Substitutions in a nanobody against coenzyme PQQ synthesis protein D

The target is coenzyme PQQ synthesis protein D from Paenibacillus: MKYARNVFIQTRILNDKTYAVKNNDVYLLDEVAYKIWSLLDGERTVDEVATAIAEEYKADKETVLGDVNEFIQELKDVDFIEVV

The starting nanobody, numbered sequentially along its chain: EVQLQASGGGLVQAGGSLRLSCAASGRGIRTRGMAWFRQAPGKEREFVTAIGWLGSRASYTDSVKGRFTISRDNAKNTVYLEMNSLKPEDTAVYYCATFRLVQYYDPESPSAMDYWGQGTQVTVSS

Modelled complex:
């Protein structure tokens, strides 16, 4: 399954923290969470995203895949991503 | 739901060291950040430090920078707080807490946390 970022969300990095603005609401994104969200470009599968994260953080691929799937649900709940 | 168990507190002389642990269990714990707060008698609970997902970017309140180090063992879902060069002013109950990776509130506010541990007492004598 492929997901794409909600194009109406603007991001800013201030003092090493990543902020996302959706409508008038401001959110703070964890650093790894921001990287995952950024990789969800409508072209990558969830498996490809998990592979990239597992490589960068030297983590077990199957564990990361499970975590990414769980985090995708959080992103869907706040309308940060959509299904392509 | 998440359960948090903080441990490792105790009595130590000024200049000494302690290591706190926060063991987490429950569904959804791996996709949460973890933080330490502390509360001295008669004071409000205050932010000490936080660590993000997969051990990403740590942050510290100014009064503990250079003395305290937070780390995370993702396999054990456990966060550690290494406290060095302890001062009497560090005396407090230390609480661990979790926060979601996309947050609406200020992450250093207690209201940004969704689960809390019981706390462990740290006492630093002169």

All structures and outcomes here are predictions from a structural model, plausible but untested by experiment.

1. With T31M and L101F, predicted affinity falls. In the starting binder, T31 in CDR1 touches target D67 and E70, while L101 in CDR3 lies against target D30 and F71 and hydrogen-bonds through its backbone to D30 and E74. The variant has no reliable placement, and either larger side chain may crowd the interface.

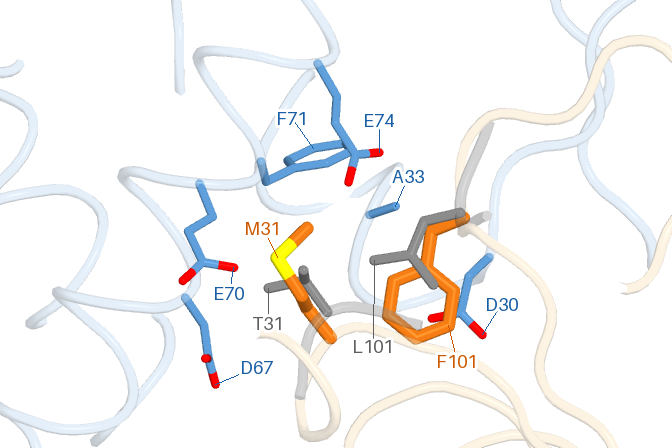
Binder T31M and L101F near target D30, D67, E70 and F71, with old side chains gray, new ones orange and target residues blue. Throughout, dashed lines are the polar contacts of just the one model drawn; the text follows the consensus of the predictions, so the two can differ.

2. R30N with L101R ranks lower than the starting design. Asparagine cannot make the salt bridge from binder R30 to target D67, and arginine puts a charge where leucine meets target F71. Both are plausible costs, though the model settles on no clear complex.

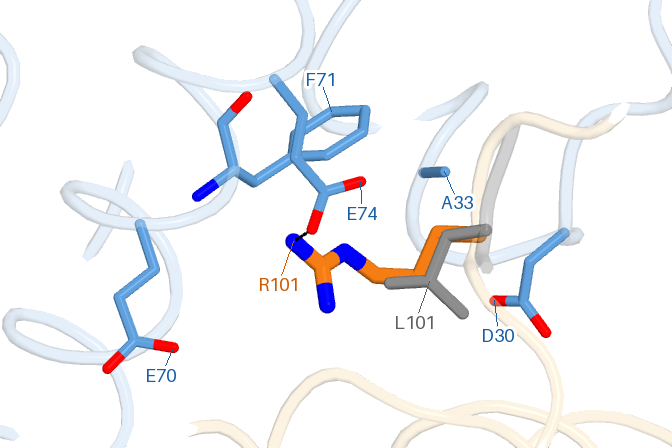
Binder L101R with target D30, F71 and E74.

3. Predicted affinity also decreases for R30S with L101R, again without a dependable pose. Serine is likewise unable to pair ionically with target D67. Since both variants remove binder R30 and add R101, the two effects remain entangled.

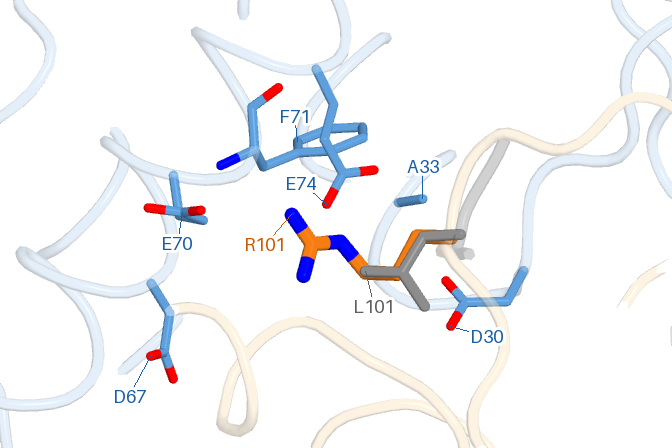
Binder L101R with target D30, D67, F71 and E74.

4. S56K and L101I send predicted affinity down sharply. Binder S56 in CDR2 hydrogen-bonds to target D30. Lysine may be too long for that role, and isoleucine branches beside a backbone that bonds to the target, but the uncertain pose confirms neither idea.

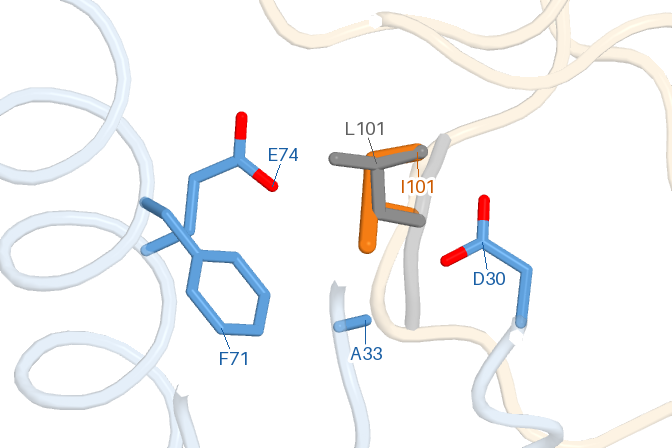
Binder L101I with target D30, A33, F71 and E74.

5. The variant with S56G and L101W ranks far lower. Glycine removes the hydroxyl that reaches target D30, and tryptophan may be too bulky beside target F71. No trustworthy placement emerges, and the starting sequence remains the best design so far.

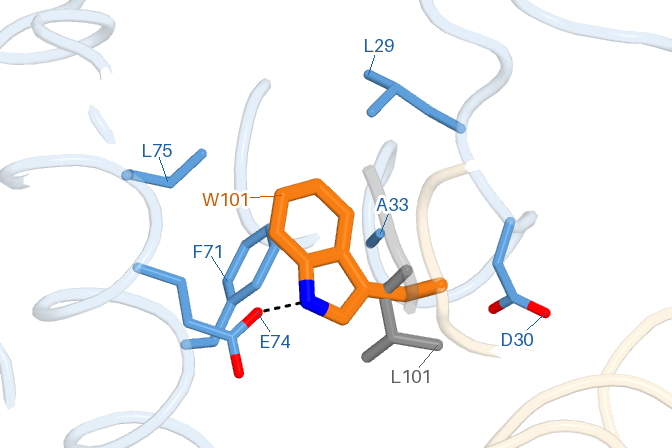
Binder L101W with target L29, D30, F71 and E74.

6. With Q103R and Y104R in CDR3, predicted affinity rises. Binder R103 keeps the backbone hydrogen bond to target L28 and now also rests against that residue. R104 preserves the tyrosine's contacts with target D25 and Y27, adding a salt bridge to D25 and a hydrogen bond to the V26 backbone. Long, positive side chains seem to suit this strand and its nearby acids. Both are carried forward.

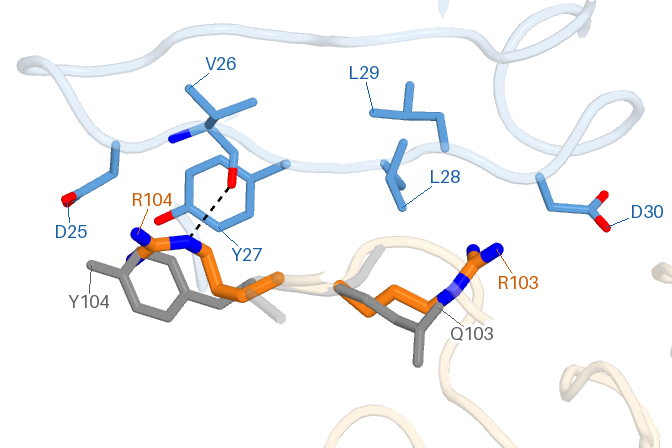
Binder Q103R and Y104R along target D25 through D30.

7. Predicted affinity falls steeply with L54S and R103Y. Binder L54 in CDR2 supplies hydrophobic contact with target V32 and Y57, which a small polar serine would largely forfeit. Tyrosine also replaces the flexible arginine beside target L28. The resulting pose is too uncertain to apportion the loss.

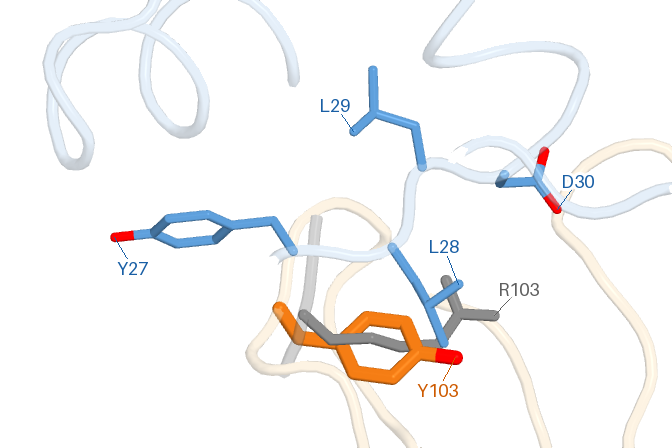
Binder R103Y beside target Y27, L28, L29 and D30.

8. R30K with V102S ranks far below the best design so far, with no convincing pose. Lysine retains the charge facing target D67, whereas serine puts a hydroxyl where binder V102 nestles among target Y27, L29, F71 and F80. Losing that hydrophobic fit is the likelier cause, though it is not isolated.

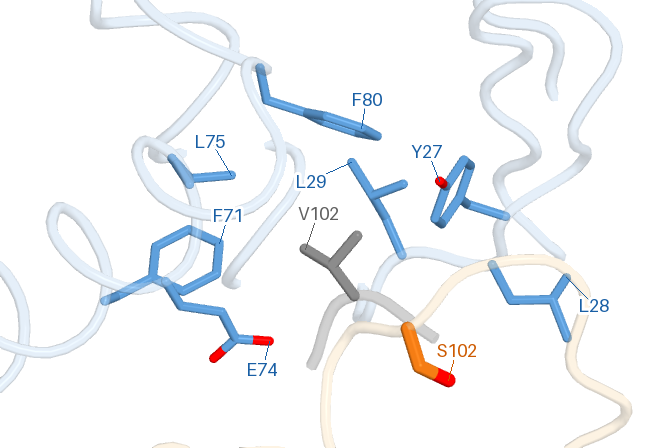
Binder V102S, laid onto the earlier design's pose, among target Y27, L29, F71 and F80.

9. R100K and D106S leave predicted affinity about unchanged. Binder R100 lies against target E74, which lysine only grazes. At binder position 106, a salt bridge to target K17 becomes a hydrogen bond, and binder R57 loses its backbone bond to target E31. These contacts appear to have some leeway, but neither substitution is kept.

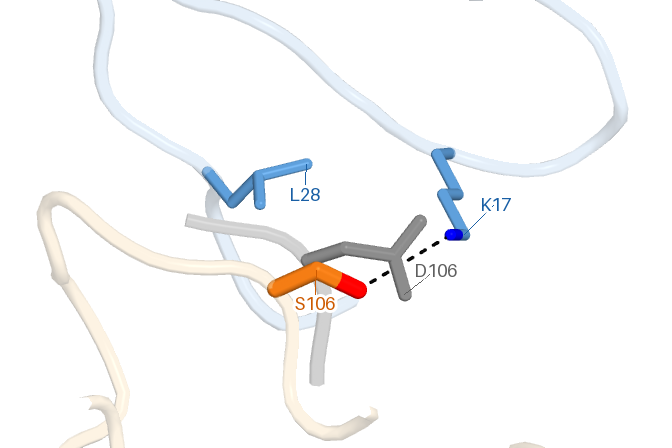
Binder D106S near target K17 and L28.

10. For V102E with P107A, predicted affinity decreases greatly and the placement becomes unreliable. Glutamate would bring a charge into the target's hydrophobic pocket, close to acidic E74. Alanine also removes the binder proline that touches target L28 and may stiffen CDR3.

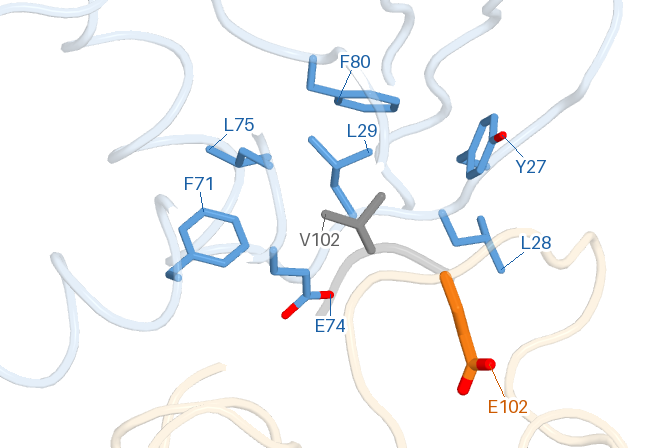
Binder V102E, laid onto the earlier design's pose, near target L29, F71, E74 and F80.

11. T31S with R57E ranks lower. Binder S31 keeps a hydrogen bond to target E70 but loses contact with D67. Binder R57 touches target D16 and forms a salt bridge with E31; glutamate instead sets a negative charge beside target D30 and E31. Repulsion probably contributes to the decline.

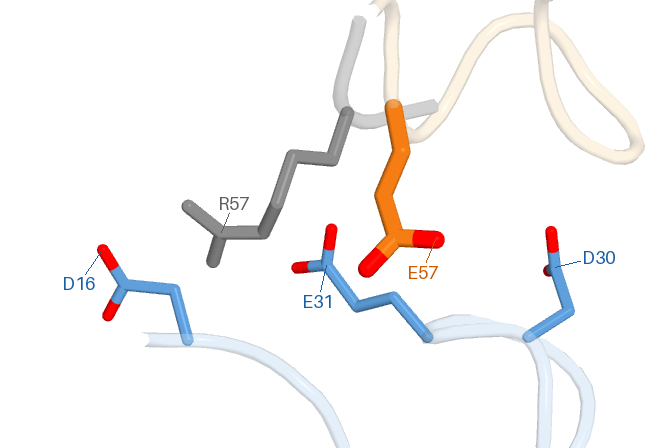
Binder R57E near target D16, D30 and E31.

12. L101G and P110E increase predicted affinity. Binder G101 gives up the leucine's side-chain contacts with target D30 and F71 but keeps the backbone bond to D30. Binder Y105 now meets target Y19 and V26 and pairs with the V26 backbone, while binder W53 loses target D30 and A33, and V102 loses Y27. Removing bulk may let CDR3 settle along the strand. Position 110 has no steady target contact before or after, though proline's removal could alter the loop. Both substitutions are kept.

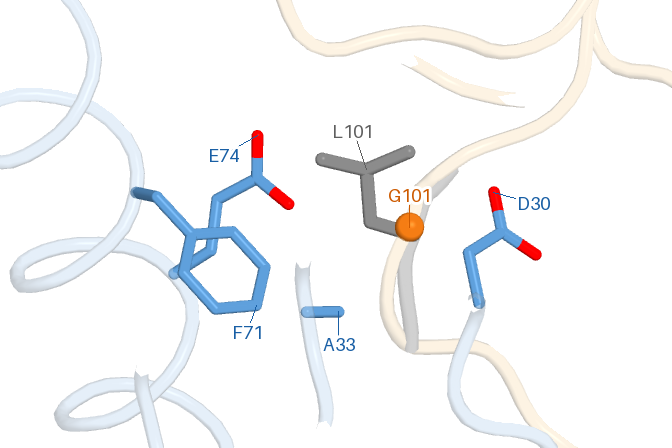
Binder L101G with target D30, A33, F71 and E74.

13. The S56F and Y105Q variant ranks much lower. Binder Y105 touches target Y19, V26 and Y27 and bonds to the V26 backbone, but glutamine does little more than brush L28. Binder position 56 trades contact with target E31 for Y57, and binder W53 regains target D30 and A33 while losing D67. The missing strand contacts probably matter.

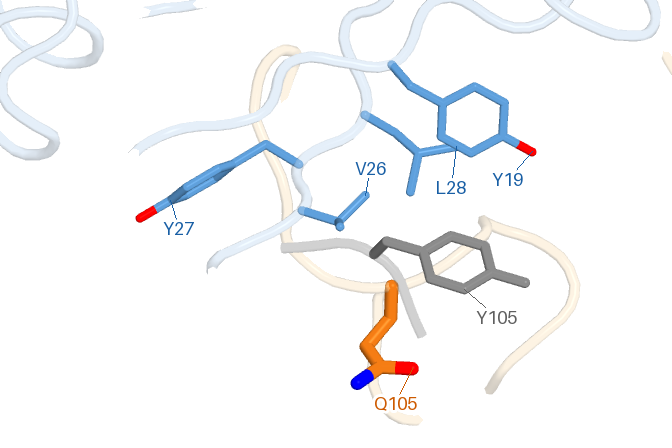
Binder Y105Q with target Y19, V26, Y27 and L28.

14. With R57Y and R103F, predicted affinity drops a long way. In the best design so far, binder R57 forms salt bridges with target D16 and E31, and R103 forms one with target D30. Neutral rings can replace none of these, which may explain why no clear pose is found.

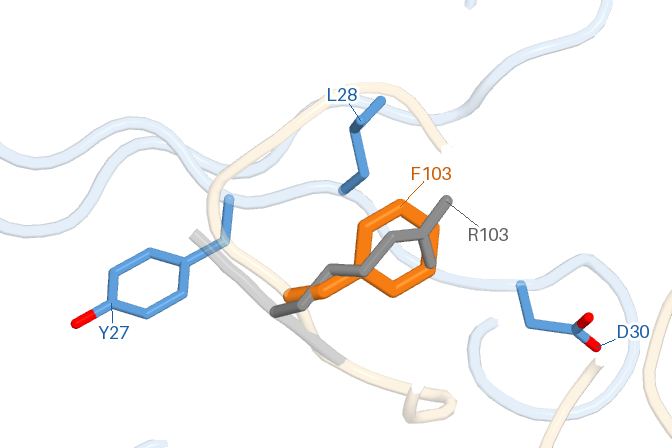
Binder R103F beside target Y27, L28 and D30.

15. Predicted affinity rises with G101A and V102I. Binder A101 keeps the backbone bond to target D30 and recovers contact with F71. I102 retains target L29, F71 and F80 and also reaches Y27, while binder R30 picks up target T63. One extra carbon at each position seems to fill space without crowding. This becomes the best design so far.

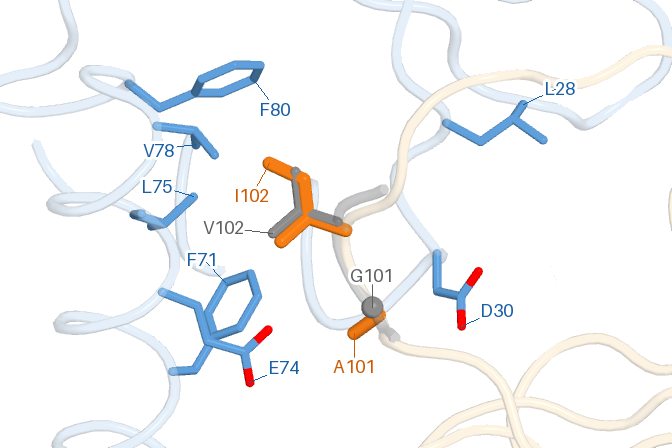
Binder G101A and V102I near target D30, F71, L75 and F80.

16. A101L with Y105H ranks lower. Leucine adds contact with target D30, but histidine loses the tyrosine's hold on target Y19 and V26, including the backbone bond, and scarcely reaches L28. Binder W53 regains target D30 and A33, while I102 loses target L29. The interface seems to shift at the expense of the strand.

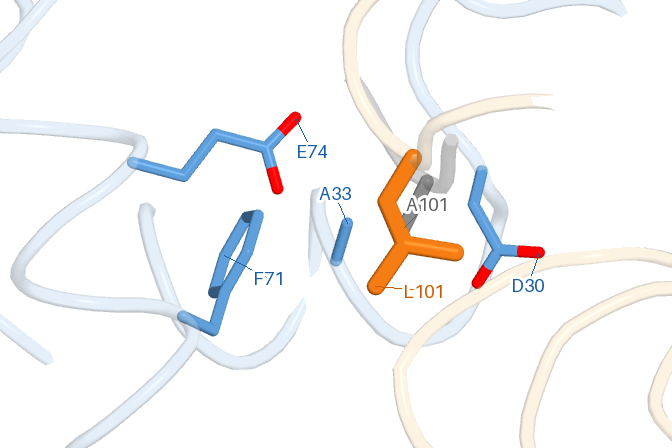
Binder A101L with target D30, A33, F71 and E74.

17. G52S and Y105Q decrease predicted affinity. Binder position 52 in CDR2 hardly meets target D30 with either residue, whereas Q105 again loses target Y19 and V26. New hydrogen bonds from binder R104 to the target V26 backbone and from binder G28 to target E70 apparently fail to compensate. Tyrosine's loss is the likelier explanation.

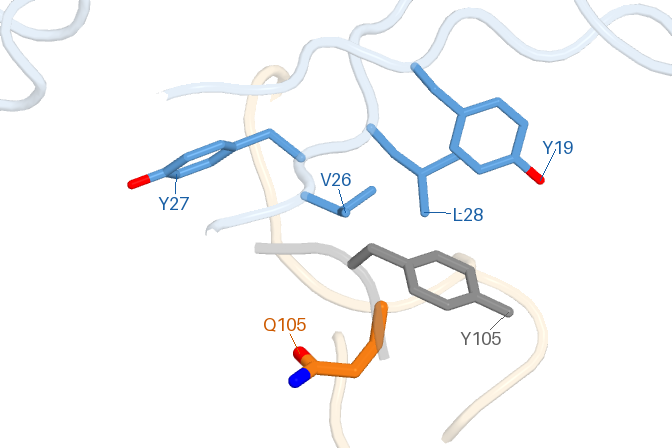
Binder Y105Q beside target Y19, V26, Y27 and L28.

18. With A101L and R104Y, predicted affinity falls. Binder Y104 still touches target D25 and Y27 but lacks the D25 salt bridge, and binder R103 loses its bridge to target D30. As in variant 16, leucine adds contact with D30 and binder W53 regains target D30 and A33, without a net benefit. Either substitution could be responsible.

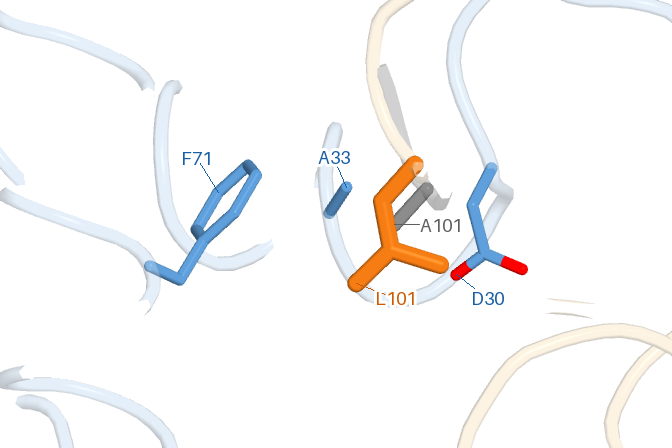
Binder A101L with target D30, A33 and F71.

The best design overall is variant 15, which ranks far higher than the start and has a confidently predicted interface. It carries L101A, V102I, Q103R, Y104R and P110E: EVQLQASGGGLVQAGGSLRLSCAASGRGIRTRGMAWFRQAPGKEREFVTAIGWLGSRASYTDSVKGRFTISRDNAKNTVYLEMNSLKPEDTAVYYCATFRAIRRYDPESESAMDYWGQGTQVTVSS

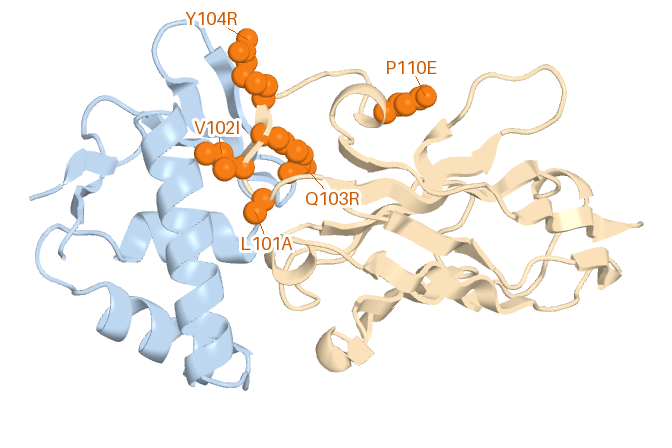
The final complex, with the target pale blue, the binder pale orange and side chains that differ from the start as orange spheres.

The predictions favor a CDR3 that runs along the target's D25 to D30 stretch, with backbone bonds from binder positions 101, 103 and 105 to target D30, L28 and V26. They favor a small residue at 101, a hydrophobic one such as isoleucine at 102 among target Y27, L29, F71 and F80, and tyrosine at 105 against target Y19 and V26.

Around this core, the favored design uses binder arginines at 30, 57, 103 and 104 to meet target D67, E31, D30 and D25, respectively. Binder W53 and L54 cover a hydrophobic surface formed by target V32, I36, Y57 and F71.

The modelled results argue against bulk at binder position 101, polar or charged residues at 102, an acid at 57, and giving up Y105 or the arginines that form salt bridges. Every variant changes two positions, so each single-position preference remains an inference.